# Shaping a minibinder against a Bacillota polysaccharide deacetylase

The starting design is a 71-residue helical minibinder that rests its first two helices against a polysaccharide deacetylase family protein from Bacillota.

Target sequence: MEKIKSREAGTEPEQEENINVGAETAESTAEDEPRLVALTFDDGPHAVFTKKLLDGLKERDVKATFFLIGKSIEGKEDVVKQMAEDGHLVGSHTYNHVQLTKLPVKKACEEITMTNDAIYNVTGKIPEYIRPPFGSWDKELECAVNMTAVLWNVDPRDWQVQDTDTVVKHVLNHVENGSIILLHDVYGTSVEAAFQIVDALKEQGYTFVTVDELILD

Starting design: MREFTEREERRVAEVVARYPQNAELAVARARRWARSGERDRERARRLLRLLLEVATPEQARRYRRMLRELD

Computed backbone of the complex, before any changes:
Amino acid sequence: MEKIKSREAGTEPEQEENINVGAETAESTAEDEPRLVALTFDDGPHAVFTKKLLDGLKERDVKATFFLIGKSIEGKEDVVKQMAEDGHLVGSHTYNHVQLTKLPVKKACEEITMTNDAIYNVTGKIPEYIRPPFGSWDKELECAVNMTAVLWNVDPRDWQVQDTDTVVKHVLNHVENGSIILLHDVYGTSVEAAFQIVDALKEQGYTFVTVDELILD
Amino acid sequence: MREFTEREERRVAEVVARYPQNAELAVARARRWARSGERDRERARRLLRLLLEVATPEQARRYRRMLRELD
């Protein structure tokens, strides 16, 4: 299975893509392998944009993953409840959106516990997944032994560019099987991009899953 | 319990190799299996061995420790 290794080495970003029929066709199973993608959203809930997003994902029969800022849940419990009831994975993005690794352990654990409580109070479930702000995580924190950090690998910087077409183009040019896409559902341009990304990737044969399903169902 | 085939194991290893920053998702699955019973403990061992194929040195030390703890 030499193919297994060719993916890593700098990827000669070239080619291979192509030869392929020869190689790919030898894979009678090329069509049998599902292509998976996880669409993820940081910084919500937002009363307007997250709600619009949830409605549009429901229309498309797609599940996604949301990493919520704990202090933002107050006053938007109905949105978070819909999110859980629609089958999305609800995870933590800390209570105040802070870089946990810059805090004393006690403060880091307060951020984690407060967010988990806020989510539990709405959904009845303690979150098992966290996306640490800025990607900084200490897996040795005692208060988070049951939490799994989730990072990303496709980042169109939607928060910076705030332009739907640019975000969509970046994602479609970089996504591949197993990708975890980072968006922020606190911008209308990102919500619109999410819909276009979903529509385009479904047309290409991708199945949208929650991050826990990327590894196994 | 859902079946975990060799094909699924290879897919997981390929995804983790491509996106090593998310190896924690696979580690979380292995830990859940390790607590569920002997059949799932063997699945956890297989997954950890696959993760070793693509591990950094720091990850490899961790995965080998986890494997020893399963024995």

The binder's Phe4, Val12, Ala26 and Trp33 gather around the target's hydrophobic Ile215 and Leu216, while the binder's Val15, Arg18 and Tyr19 meet the target loop from Glu176 to Ser179. All structures and binding outcomes here are computed predictions, not measurements. Each variant is built on and compared with the parent sequence, the best design so far.

## The turn between the first two helices and its neighbors

What happens on changing glutamine 21 to serine and asparagine 22 to leucine? Gln21 hydrogen-bonds to the backbone of the target's Trp152, and Asn22 grazes its Ile180. The variant ranks lower and has no reliable placement. Serine may be too short to keep the bond, though either edit could be responsible.

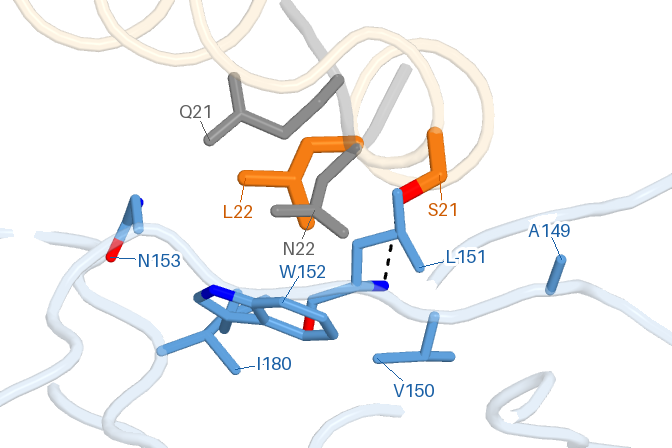
Glutamine 21 to serine and asparagine 22 to leucine near the target's Trp152 and Ile180, with old side chains gray, new ones orange and target residues blue. Only one of the repeated predictions is pictured each time, with dashes for its possible hydrogen bonds; only those that persist from model to model count as bonds in the text.

How about glutamate 8 to glutamine with tyrosine 19 to phenylalanine? Glu8 has no steady partner, while Tyr19 lies against the target's Asn153, Glu176 and Gly178 and hydrogen-bonds to Glu176 and Ser179. The pair is predicted to boost binding and is kept. Gln8 reaches the target's Leu216, Phe19 covers the same loop without hydrogen bonds, and the binder's Arg10 and Arg11 engage the target's Glu33 and Leu36. Removing a negative charge near an acidic target may help, but neither edit is tested alone.

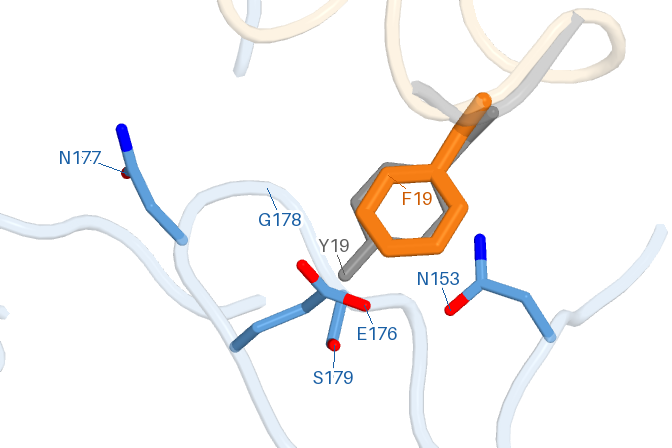
Tyrosine 19 to phenylalanine beside the target's Asn153, Glu176 and Ser179.

What does asparagine 22 to arginine do? In the parent sequence, Asn22 now hydrogen-bonds to the backbone of the target's Gly178. Predicted affinity is far lower, and no dependable complex emerges. The site probably cannot house so long a charged side chain.

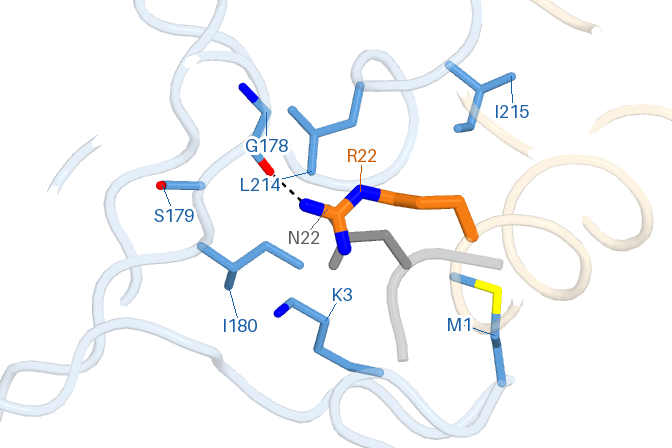
Asparagine 22 to arginine near the target's Gly178, Ile180 and Leu214.

How does phenylalanine 19 to tyrosine fare alongside alanine 26 to isoleucine? Phe19 covers the target's Glu176 loop, and Ala26 sits against its Ile215. This variant ranks lower, with its position uncertain. Since the starting design accommodates tyrosine, crowding by the branched isoleucine is a plausible but unproven cause.

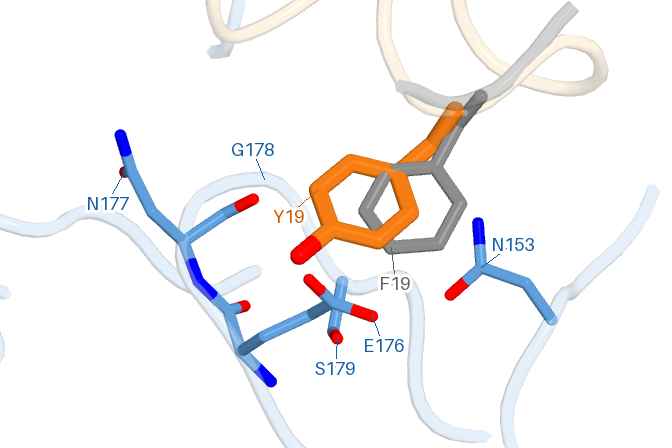
Phenylalanine 19 to tyrosine by the target's Asn153 and Glu176, with the variant overlaid on the parent's pose.

## Around the target's hydrophobic tail and acidic loops

What follows from leucine 47 to valine? Leu47, on the third helix, only brushes the target's Leu216. The edit is predicted to diminish binding and leaves no clear docking arrangement. So light a contact hardly explains this; valine may instead weaken the binder's own helix or packing.

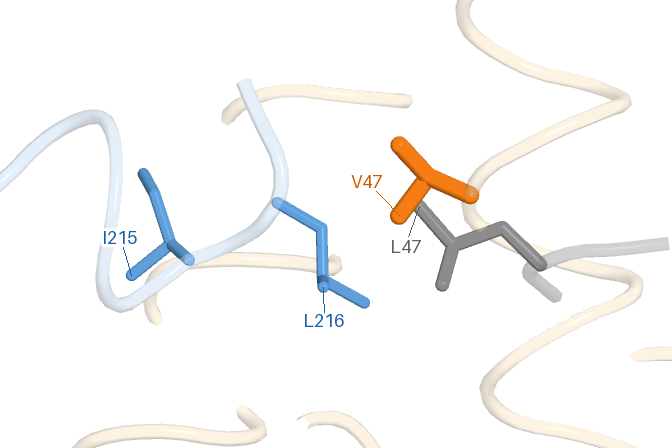
Leucine 47 to valine near the target's Ile215 and Leu216.

What if arginine 7 to phenylalanine is paired with phenylalanine 19 to serine? Arg7 has no lasting contact in this parent sequence, and Phe19 lies across the target's Asn153 and Glu176 loop. The ranking is essentially unchanged, so the parent sequence stays. Phe7 meets the target's Glu33 and Pro34, while Ser19 hydrogen-bonds to its Asn153. These gains may offset the lost ring.

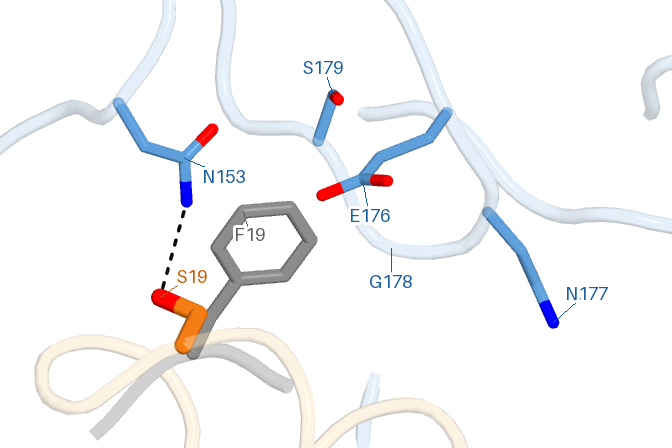
Phenylalanine 19 to serine beside the target's Asn153, Glu176 and Gly178.

Where does phenylalanine 4 to glutamate lead? Phe4 leans on the target's Leu216. Predicted affinity is lower. Glu4 finds no stable partner, and the binder's Arg10, Arg11 and Val15 lose contacts too. An added negative charge may unsettle the first helix beside acidic target residues.

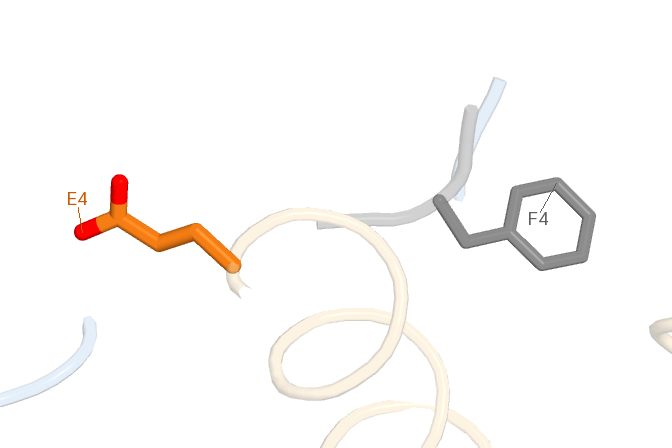
Phenylalanine 4 to glutamate, with the old binder overlaid on the new pose and no target residue near enough to draw.

Does arginine 11 to lysine make a difference? Arg11 rests against the target's Leu36. The variant ranks lower. The binder shifts, Lys11 moves onto the target's Glu33, and the binder's Arg10 loses its salt bridge there. With charge preserved, side-chain shape seems to matter.

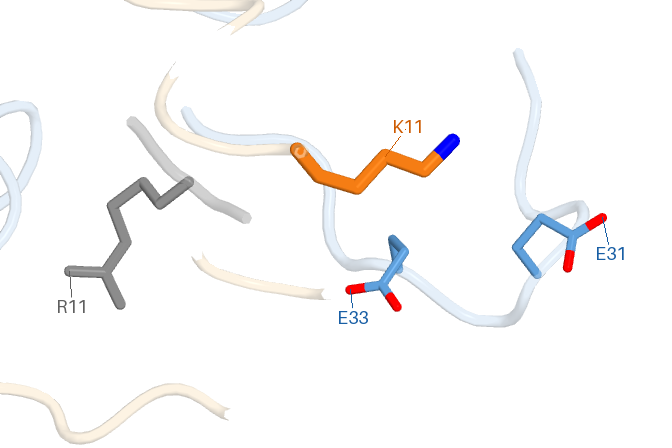
Arginine 11 to lysine near the target's Glu31 and Glu33, with the old binder overlaid on the new pose.

What comes of phenylalanine 19 to serine with alanine 28 to leucine? Phe19 covers the target's Glu176 loop, and Ala28 touches its Thr148. Predicted affinity is much lower, with no trustworthy placement. Ser19 is tolerated alongside Phe7, so the cause could be leucine's bulk, the absence of that compensation, or both.

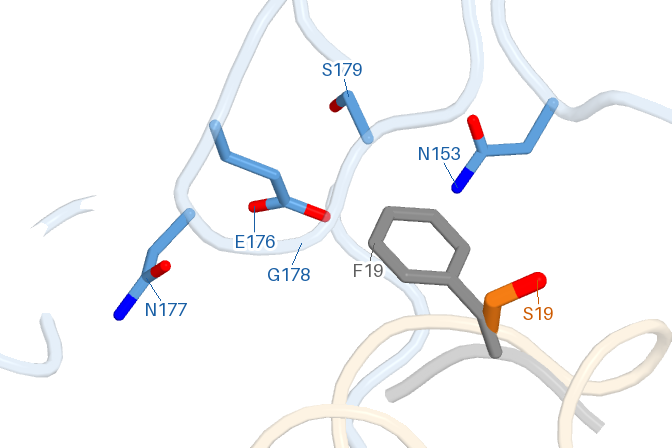
Phenylalanine 19 to serine near the target's Asn153, Gly178 and Ser179.

What about arginine 7 to histidine and glutamate 14 to aspartate? Arg7 lacks a steady partner, while Glu14 hydrogen-bonds to the target's Asn177. Together they are predicted to diminish binding. His7 touches the target's Glu33, but Asp14 loses the bond, perhaps because it is too short.

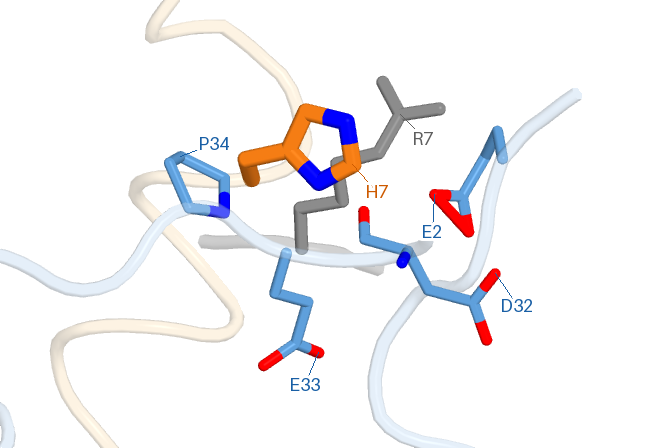
Arginine 7 to histidine beside the target's Glu33 and Pro34.

## The center of the interface and the first helix

How does asparagine 22 to glutamine compare? Asn22 bonds to the backbone of the target's Gly178. The variant ranks higher and becomes the parent sequence. Gln22 keeps that bond and also nestles against the target's Ile180. One extra methylene apparently fills space without arginine's length or charge.

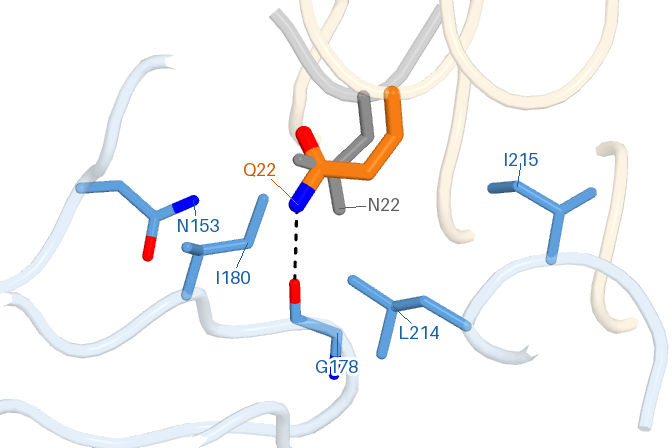
Asparagine 22 to glutamine beside the target's Gly178 and Ile180.

What is the effect of valine 12 to tyrosine with arginine 18 to serine? Val12 contacts the target's Ile215 and Leu216, and Arg18 forms a salt bridge with its Glu176. The pair is predicted to diminish binding sharply, and the binder cannot be placed reliably. The ring may crowd a snug site while serine gives up a charge pairing.

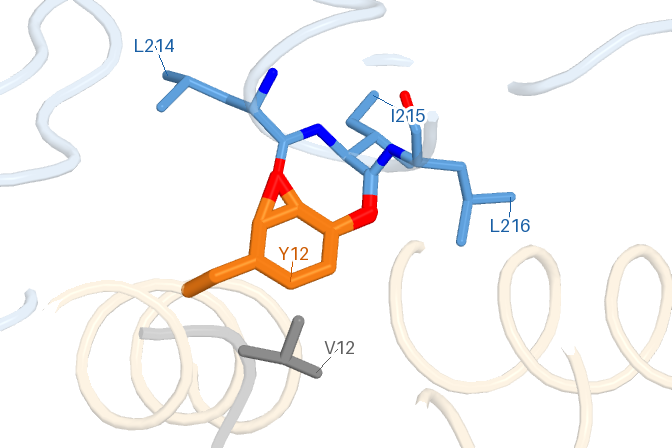
Valine 12 to tyrosine near the target's Leu214, Ile215 and Leu216.

And phenylalanine 4 to leucine? Phe4 still lies against the target's Leu216. Predicted affinity is higher, and the edit is carried forward. Leu4 makes no steady contact itself, but the binder's Arg11 gains a hydrogen bond to the target's Pro34 backbone, and the binder's Arg29 reaches Leu216. A smaller, uncharged side chain may let its neighbors settle.

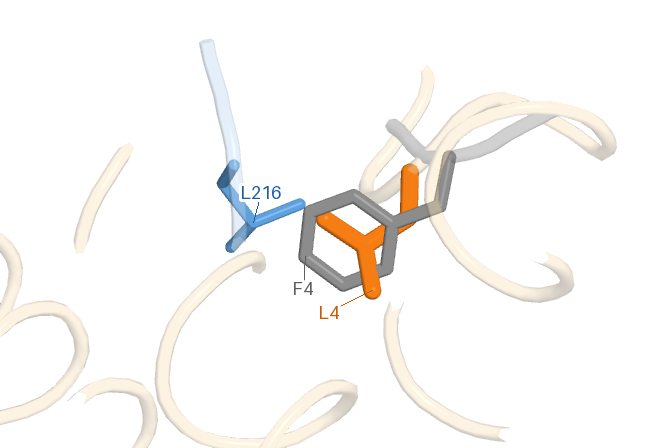
Phenylalanine 4 to leucine near the target's Leu216.

What do arginine 11 to histidine and alanine 13 to arginine bring? Arg11 touches the target's Leu36 and Ile215 and bonds to its Pro34 backbone; Ala13 has no regular contact. The variant ranks higher, and both edits stay. His11 retains the packing and bonds instead to the target's Leu214 backbone, while Arg13 remains unengaged. This points to histidine, although arginine's charge could contribute.

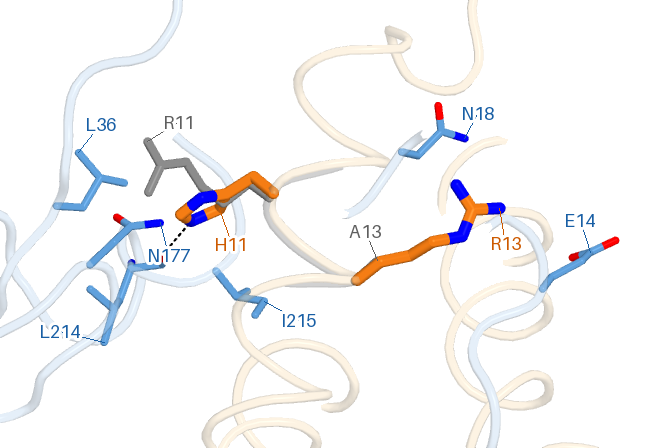
Arginine 11 to histidine and alanine 13 to arginine with the target's Leu36, Leu214 and Ile215, the old binder overlaid on the new pose.

## The rim of the interface

How do alanine 28 to methionine and arginine 31 to methionine fare? Ala28 sits against the target's Tyr129 and Thr148, while Arg31 skims its Val145, Met147 and Thr148. Predicted affinity is lower. Met28 additionally reaches the target's Glu128 and Met147, and Met31 only grazes its Val145. The contacts do not explain the decline; crowding or lost positive charge might.

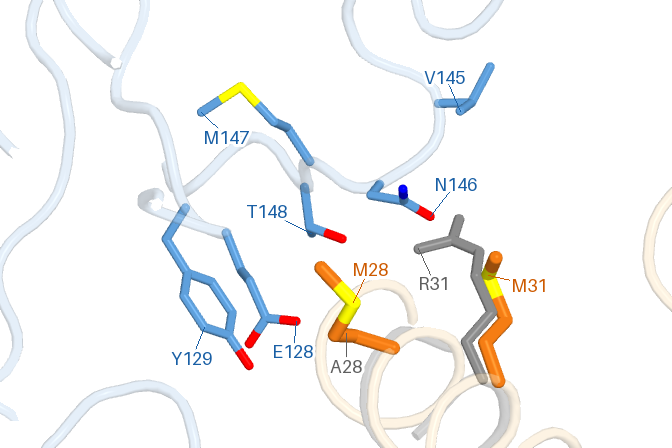
Alanine 28 to methionine and arginine 31 to methionine near the target's Tyr129, Val145 and Thr148.

What results from arginine 18 to tyrosine? Arg18 lies along the target's Glu176 and forms a salt bridge with it. The variant ranks far lower and has no convincing bound arrangement. This single edit suggests that the charge pairing matters, though the ring may also fit poorly.

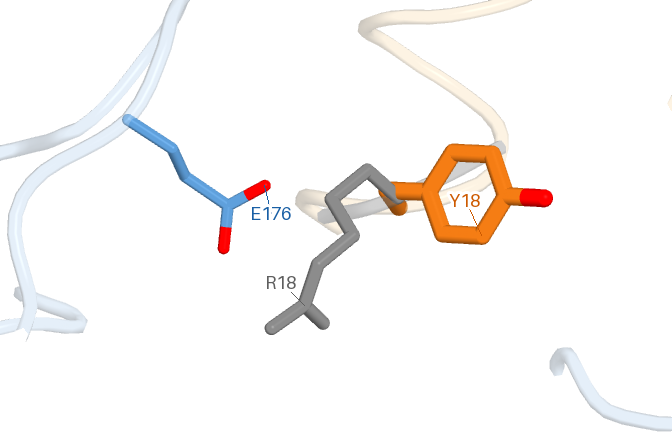
Arginine 18 to tyrosine beside the target's Glu176, with the variant overlaid on the parent's pose.

## The interface as a whole

The best design carries Leu4, Gln8, His11, Arg13, Phe19 and Gln22. It ranks far higher than the start, with a confidently predicted interface.

Its sequence: MRELTERQERHVREVVARFPQQAELAVARARRWARSGERDRERARRLLRLLLEVATPEQARRYRRMLRELD

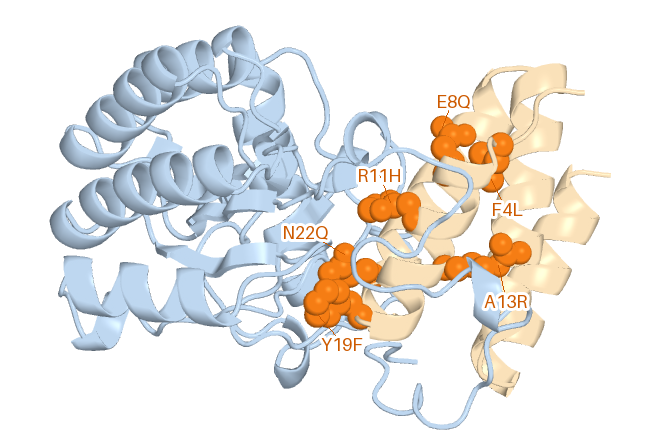
The whole final complex, with the target pale blue, the binder pale orange and side chains that differ from the start as orange spheres.

The predictions favor a close hydrophobic fit around the target's Ile215 and Leu216, supplied by the binder's Val12, Val15, Leu25, Ala26, Trp33 and Leu47, with Leu4 and Gln8 also touching in this design. They favor side chains that both pack and hydrogen-bond to target backbone, as the binder's His11 and Gln22 do, with Gln21 adding another backbone bond. At the target's Glu176 loop, the binder's positive Arg18 and aromatic Phe19 suit the surface, and other binder arginines pair with the target's Glu33, Glu128, Asp212 and Asp217.

On the binder, the predictions disfavor glutamate at 4, lysine at 11, tyrosine at 18, arginine at 22 and valine at 47. Added bulk at 12, 26 and 28 also looks unfavorable, though that evidence comes only from paired edits.